Researcher: The target is a STAS/SEC14 domain-containing protein from Microscilla: MAKITLSNNQYFESSFDQELKLYELIWHKASEAIEDDEYKALMNADRDKVLQECDKLNYIVINIKERMDTMSPELQEWSTAAISSQIFSKYNVLKIAVIASKDFYTQVSVEQAIEEDNINEGVVRYFEDEQQATEWILGL

The starting nanobody, numbered sequentially along its chain, is: EVQLVESGGGLVQAGGSLRLSCAASGSIGSVFQMGWYRQAPGKQRVVVASINMLSDANYSNSVKGRFTISRDNAKNTVYLQMNSLKPEDTAVYYCWLLDSRLRDYWGQGTQVTVSS

Predicted starting complex, target first:
């Protein structure tokens, strides 16, 4: 009822909880093989649904636990300009949780995401566990 | 590397005004969102106001109508105009910034004390 599906494809799924104003994006392992043009098309479609369906966006949860691959600098620039910049041109976000595997954190040197003492501070936090991310988002 | 420098805090009588400033320096990506948080003694740090890339602002209910947030994108600077100050506004105020790489940065904090 309060949660609507925005995207559901082999590479990712996304949803919006209308009561919490929470957007969740879950990347599937298959996304490591996605072609740039297909990535852009799917992300454009998801962004458009977010802008259409979300009146307010308080929380963002990005789950990349199954994904180890990183995008090229050019695709990252595209994503920032075409996707992220439009989101942050419309919304004010209170909390952003990133859920990733232990191996991912080791590769990208996200030191603060590993320390438990940093979980209680900040607006962007990194987790290995979905339940811990949810508890932080909701203040539990 | 990235530094947020706050200014404008101090002691003021109830009903008075203060203007806080915070400038970001260093190598940061595009600034998605900026804001002010505050922490009273023994309390959690809570949002006071935030402002996005197109200068749309959000305010906590306790400050709506009294505080105004604004930003200068060319200088990566955020401001908080605080009017009609009350003793319950007494706190350490922290500048905050989110860049396009989804990294957040915090200032050292500036004390605001509102006396009756």
């Amino acid at each position: 009822m309060a949660k609507i599906t925005l995207s559901n494809n082999q590479y990712f799924e996304s949803s919006f909880d209308q009561e919490l104003k929470l957007y969740e994006l879950i990347w599937h392992k298959a996304s490591e093989a996605i072609e740039d043009d297909e990535y852009k098309a799917l992300m454009n479609a998801d962004r458009d649904k977010v802008l259409q369906e979300c009146d307010k966006l308080n929380y963002i949860v990005i789950n990349i636990k199954e994904r180890m691959d990183t995008m090229s600098p050019e695709l990252q620039e595209w994503s920032t300009a075409a996707i992220s910049s439009q989101i942050f041109s419309k919304y004010n976000v209170l909390k952003i949780a990133v859920i990733a595997s232990k191996d991912f954190y080791t590769q990208v040197s996200v030191e603060q995401a590993i320390e438990e003492d940093n979980i209680n501070e900040g607006v962007v936090r990194y987790f290995e566990d979905e339940q811990q991310a949810t508890e932080w988002i909701l203040g539990l | 590397e990235v530094q947020l420098v706050e200014s404008g805090g101090g002691l003021v009588q109830a009903g008075g005004s203060l203007r806080l400033s915070c400038a970001a320096s260093g190598s940061i990506g595009s600034v998605f969102q900026m804001g002010w948080y505050r922490q009273a003694p023994g309390k959690q740090r809570v949002v006071v106001a935030s402002i996005n890339m197109l200068s749309d602002a959000n305010y906590s209910n306790s400050v709506k109508g009294r505080f105004t947030i604004s930003r200068d994108n060319a200088k990566n600077t955020v401001y908080l105009q605080m009017n009609s100050l009350k003793p319950e506004d007494t706190a350490v105020y922290y500048c905050w910034l989110l860049d396009s790489r989804l990294r957040d940065y915090w200032g050292q904090g500036t004390q605001v004390t509102v006396s009756s």

Modeller: Every structure and every change in binding here is a computational prediction, unconfirmed by measurement.

Researcher: What does S50G+N58Q do to affinity for the target?

Modeller: It is predicted to reduce it. In the binder's CDR2, S50 hydrogen-bonds to target loop residue N92, and glycine has no hydroxyl to do so. Binder Q58 still rests against N92, but binder D104 loses its hold on target V124. The missing hydrogen bonds may explain the drop, though neither mutation can be blamed alone.

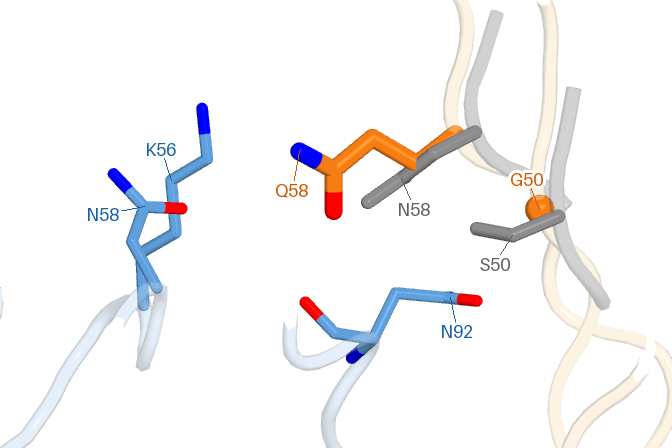
S50G+N58Q near target K56, N58 and N92, with old side chains gray, new ones orange and target residues blue. Each close-up shows one of several predicted models, with close polar atoms joined by dashes; a bond that most other predictions lack is treated as absent in the text.

Researcher: Characterise the effect of Q33M on binding.

Modeller: Unfavourable: predicted binding suffers. Q33, in the binder's CDR1, hydrogen-bonds to the backbone of target V93. Methionine lies against target F88, N92 and V93 but cannot replace that bond, and the backbone bond from binder I51 to target N92 also goes. In this setting, the added nonpolar contact apparently fails to cover those losses.

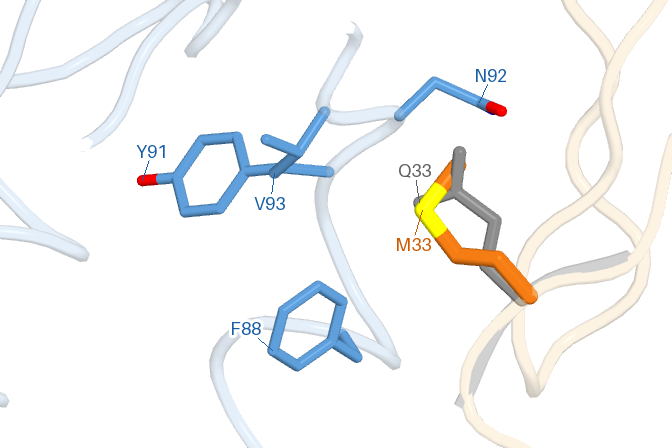
Q33M beside target F88, Y91, N92 and V93.

Researcher: Is the L98M variant going to bind the target worse?

Modeller: Yes, far worse in the prediction. L98, in the binder's CDR3, leans on target F88. Methionine keeps that contact and also reaches target strand residues I96 and V124, so the contacts do not explain the loss.

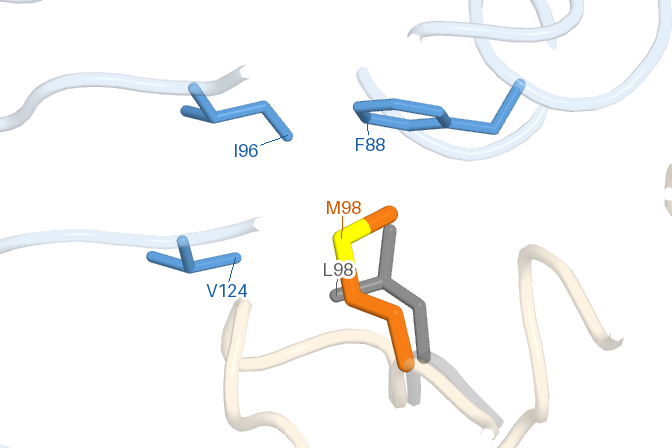
L98M with target F88, I96 and V124.

Researcher: Give a verdict on Q33L+L54V: tighter, looser or the same?

Modeller: Looser, as modelled. Like methionine, leucine at binder position 33 touches target F88, N92 and V93 without bonding to the V93 backbone. Binder V54 still meets target S89. The backbone bonds from binder I51 to target N92 and from binder M53 to target F88 disappear, suggesting that the pair unsettles CDR2.

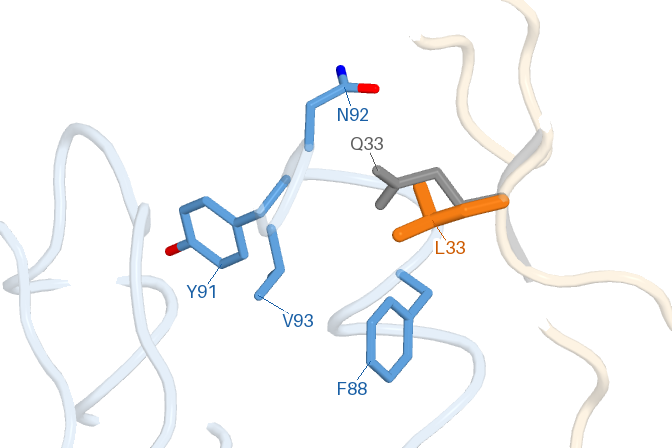
Q33L beside target F88, Y91, N92 and V93.

Researcher: Would the N58D variant outcompete the running best?

Modeller: Plausibly not; their predicted binding is evenly matched. Aspartate sits against target N92 as asparagine does, and binder N52 gains a backbone hydrogen bond to that residue. A similarly sized side chain seems acceptable here despite its charge. The starting design remains the running best.

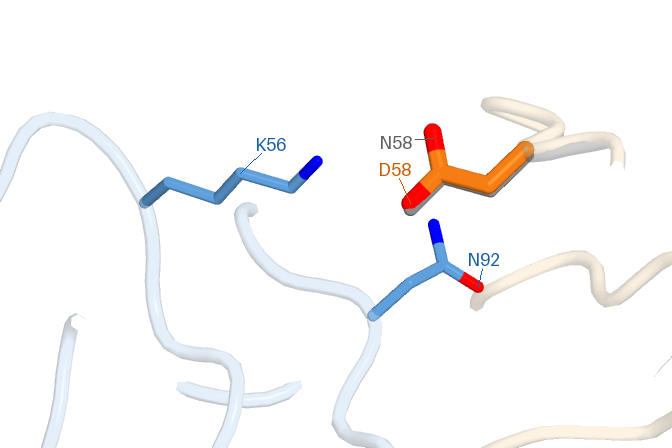
N58D near target K56 and N92.

Researcher: Rate F32L+N52R: helps, hurts or neutral?

Modeller: It hurts predicted binding badly. Binder F32 lies along target helix residues S84, S85 and F88, while binder N52 hydrogen-bonds to the backbone of target S89 and Y91. The variant cannot be placed reliably, so its contacts are unknown. Losing an aromatic ring or crowding the backbone with arginine could each be responsible.

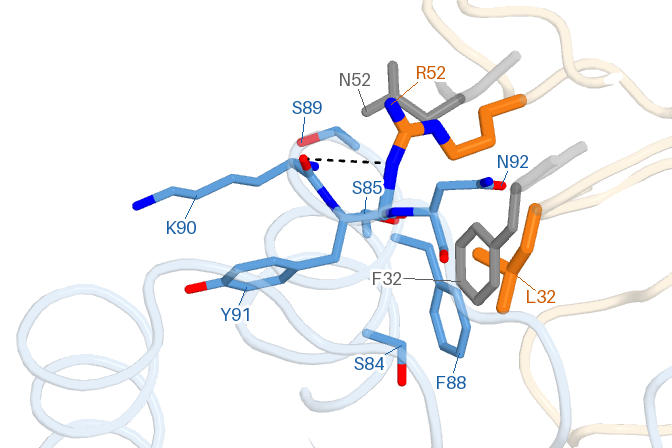
F32L+N52R with target S84, S85 and F88 through N92.

Researcher: What does L54G do to affinity?

Modeller: It raises the predicted affinity, and this variant becomes the running best. Leucine at this CDR2 position rests on target S89, whereas glycine only grazes target F88 and S89. Its neighbours gain contact: binder N52 with target Y91 and N92, and binder M53 with target S89. Against that, binder F32 leaves target S85, and N52 loses its bond to the S89 backbone. Removing the side chain may let the loop settle more snugly at the helix end.

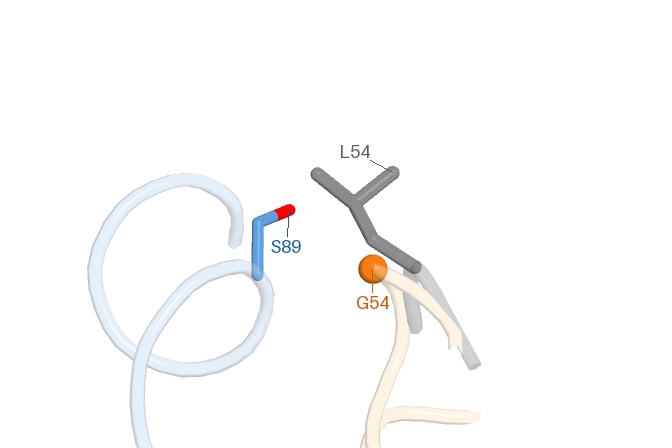
L54G next to target S89.

Researcher: How would you characterise Q33M+D104E on top of L54G?

Modeller: Favourable: computed binding improves, and both mutations are carried forward. In CDR3, binder D104 hydrogen-bonds to the backbone of target V123. The longer glutamate also bonds to the backbone of target V124 and touches G122, although it sits near the like-charged target D117. Binder M33 trades target N92 and V93 for F88, while binder L98 gains target V124 and binder L102 gains target I96. Glutamate's reach is an appealing explanation, since Q33M alone fares worse in the starting design, but the background now differs and neither mutation is isolated in it.

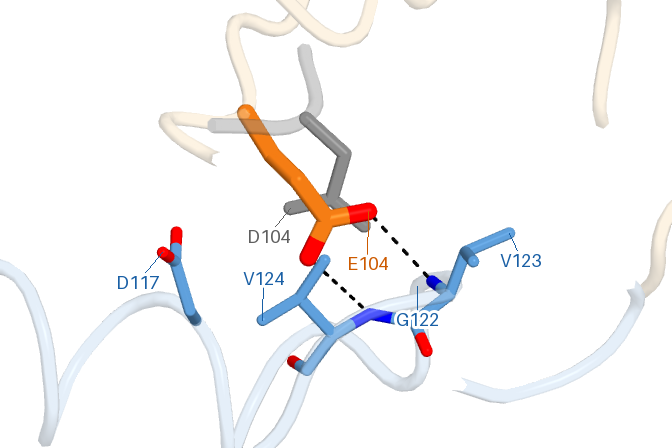
D104E with target D117, G122, V123 and V124.

Researcher: Is the N52E variant going to bind worse?

Modeller: Yes, it is expected to bind much worse. Binder N52 nestles among target F88, Y91 and N92 and hydrogen-bonds to the Y91 backbone. No trustworthy arrangement emerges for the variant. Glutamate is longer, charged and lacks asparagine's side-chain hydrogen-bond donor, which probably suits this close approach to backbone poorly.

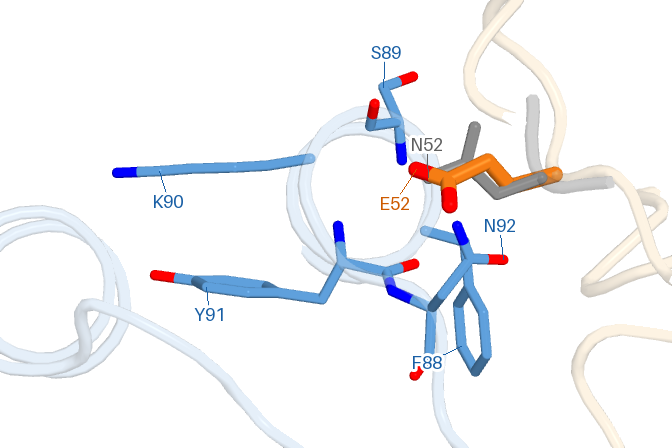
N52E laid onto the earlier design's pose, beside target F88 through N92.

Researcher: Your verdict on W96M+L102Y: tighter, looser or the same?

Modeller: Looser, by prediction. In CDR3, binder W96 covers target V123, which methionine hardly reaches. Binder Y102 keeps leucine's contact with target I96, adds target F88 and hydrogen-bonds to target S84, but the backbone bond to target Y126 is gone. Binder E104 also stops pressing against target V124. The losses seem to outweigh tyrosine's gains, though each mutation's share is unclear.

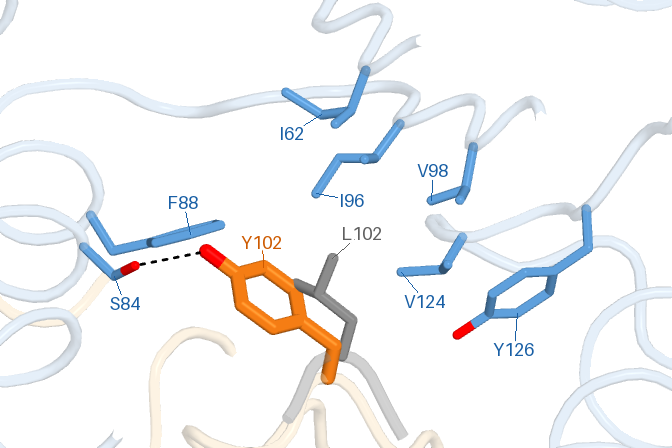
L102Y among target I62, S84, F88, I96, V98, V124 and Y126.

Researcher: Would A57T+E104T outcompete the running best?

Modeller: No, it is predicted to lose by a wide margin. In CDR2, binder T57 gains a backbone hydrogen bond to target N92, which alanine only brushes. Binder T104, however, gives up glutamate's bonds to the backbone of target V123 and V124 and makes little contact at all. Threonine may be too short to span that gap, although the mutations are not separated here.

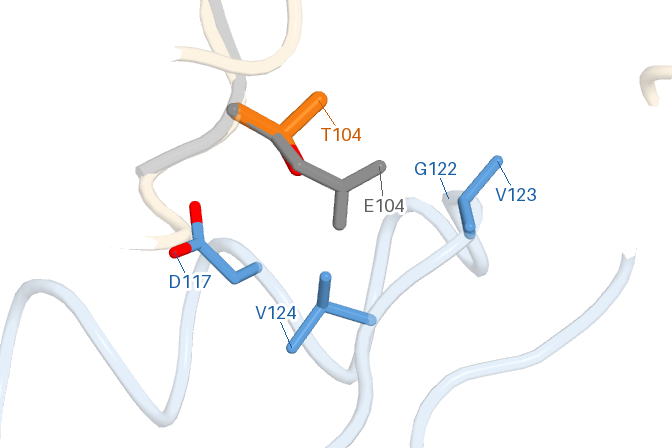
E104T with target D117, G122, V123 and V124.

Researcher: Does A57Q+W96E help, hurt or make no difference?

Modeller: It hurts modelled binding. Binder position 57 stays at the fringe of target N92, while glutamate at binder position 96 loses most of tryptophan's contact with target V123. A broad ring plausibly suits that nonpolar valine better than glutamate or methionine does, but both replacements come with another mutation.

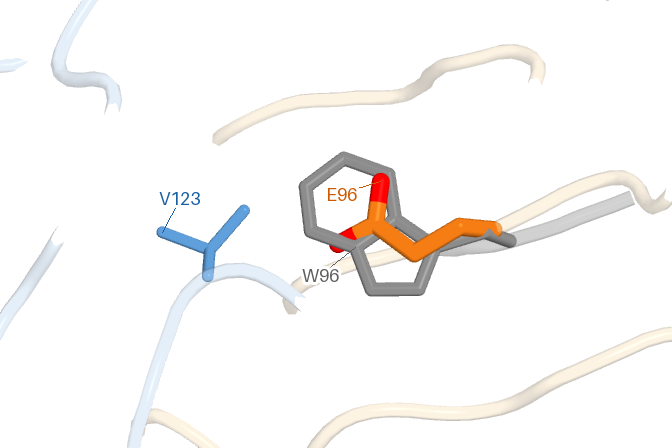
W96E next to target V123.

Researcher: What happens to affinity with E104H?

Modeller: Predicted affinity falls sharply. Binder E104 holds the backbone of target V123 and V124, and with histidine there is no dependable picture of the complex. This single mutation shows that the position matters. Removing the negative charge near target D117 might look attractive, but a rigid ring probably cannot reproduce glutamate's hydrogen-bond geometry.

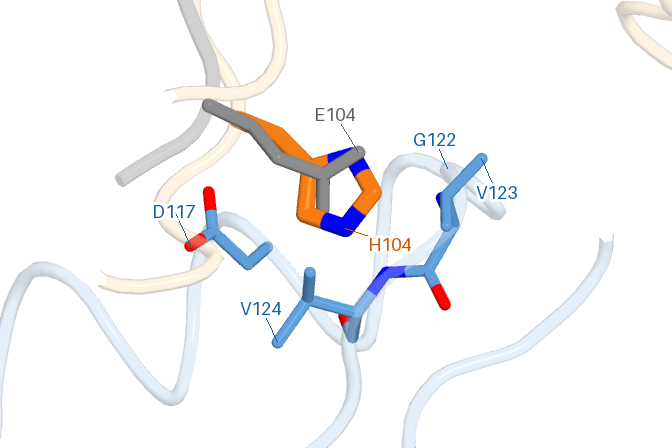
E104H laid onto the earlier design's pose, with target D117, G122, V123 and V124.

Researcher: Characterise the effect of D56Y.

Modeller: Neutral: computed binding is about the same, so the running best keeps D56. This CDR2 residue hydrogen-bonds to target N92 through its own backbone, and tyrosine does likewise, which may be why such a different side chain is tolerated. Binder N52 adds a bond to the backbone of target F88 without evident benefit.

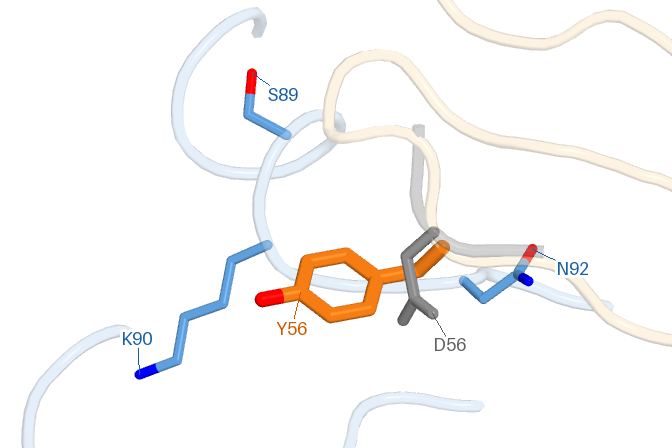
D56Y near target S89, K90 and N92.

Researcher: Will D56H+E104V bind the target worse?

Modeller: Yes, far worse, according to the prediction. Binder H56 bonds to the backbone of target S89 in place of the link to N92. Binder V104 touches target V124 and makes a backbone bond to target Q112, but its nonpolar side chain cannot keep glutamate's hydrogen bonds. Binder W106 also comes away from target G122, although binder Y37 gains a bond there. The result fits a need for an acidic side chain at 104, though H56 may contribute.

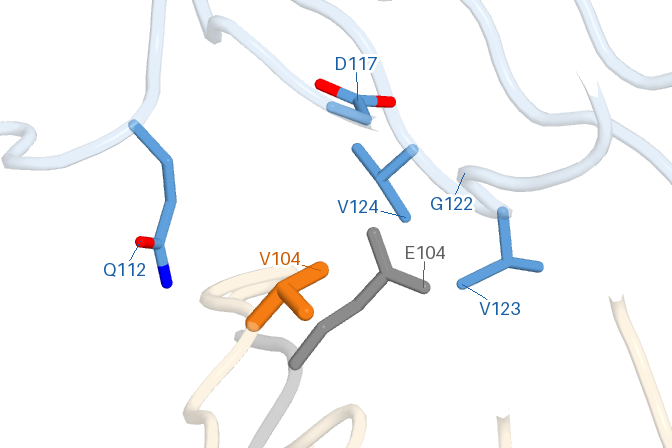
E104V with target Q112, D117, G122, V123 and V124.

Researcher: Give a verdict on M53V: tighter, looser or the same?

Modeller: Looser, as predicted. M53, in the binder's CDR2, stretches along target S85, F88 and S89 and shares a backbone-to-backbone hydrogen bond with F88. Valine scarcely meets this helix and loses the bond, while binder L98 loses target V124. A short, branched side chain seems unable to match methionine's reach.

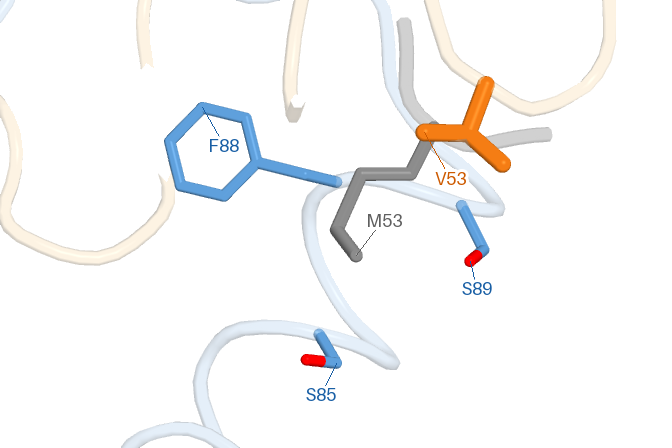
M53V beside target S85, F88 and S89.

Researcher: Which design comes out best overall?

Modeller: The one carrying Q33M+L54G+D104E, which has a confidently modelled interface and is predicted to bind better than the start: EVQLVESGGGLVQAGGSLRLSCAASGSIGSVFMMGWYRQAPGKQRVVVASINMGSDANYSNSVKGRFTISRDNAKNTVYLQMNSLKPEDTAVYYCWLLDSRLREYWGQGTQVTVSS

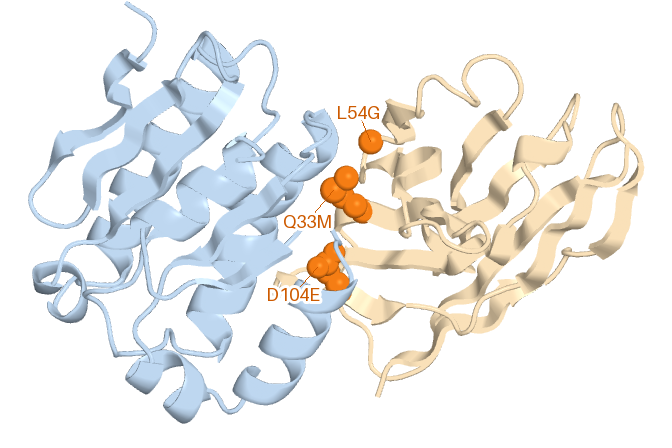
The whole final complex, with the target pale blue, the binder pale orange and side chains that differ from the start as orange spheres.

Researcher: What does this target want from a binder?

Modeller: The predictions favour nonpolar cover for the target's helix around F88 and for its I96, V123 and V124, together with hydrogen bonds to its backbone. Binder F32, M33 and M53 cover the helix, and binder W96, L98 and L102 cover the other patch. The backbone bonds appear to call for a compact amide at binder position 52 and an acidic side chain at 104, glutamate in the best design, even with target D117 nearby. Glycine is preferred to leucine at binder position 54, while M33 is supported only alongside G54 and E104. Binder positions 56 and 58 tolerate tyrosine and aspartate, respectively.

On the binder, the predictions argue against long charged residues at 52, valine at 53, methionine at 98 and histidine at 104. Paired mutations also caution against threonine or valine at 104 and against giving up F32, S50 or W96. Extra contacts alone do not ensure better predicted binding.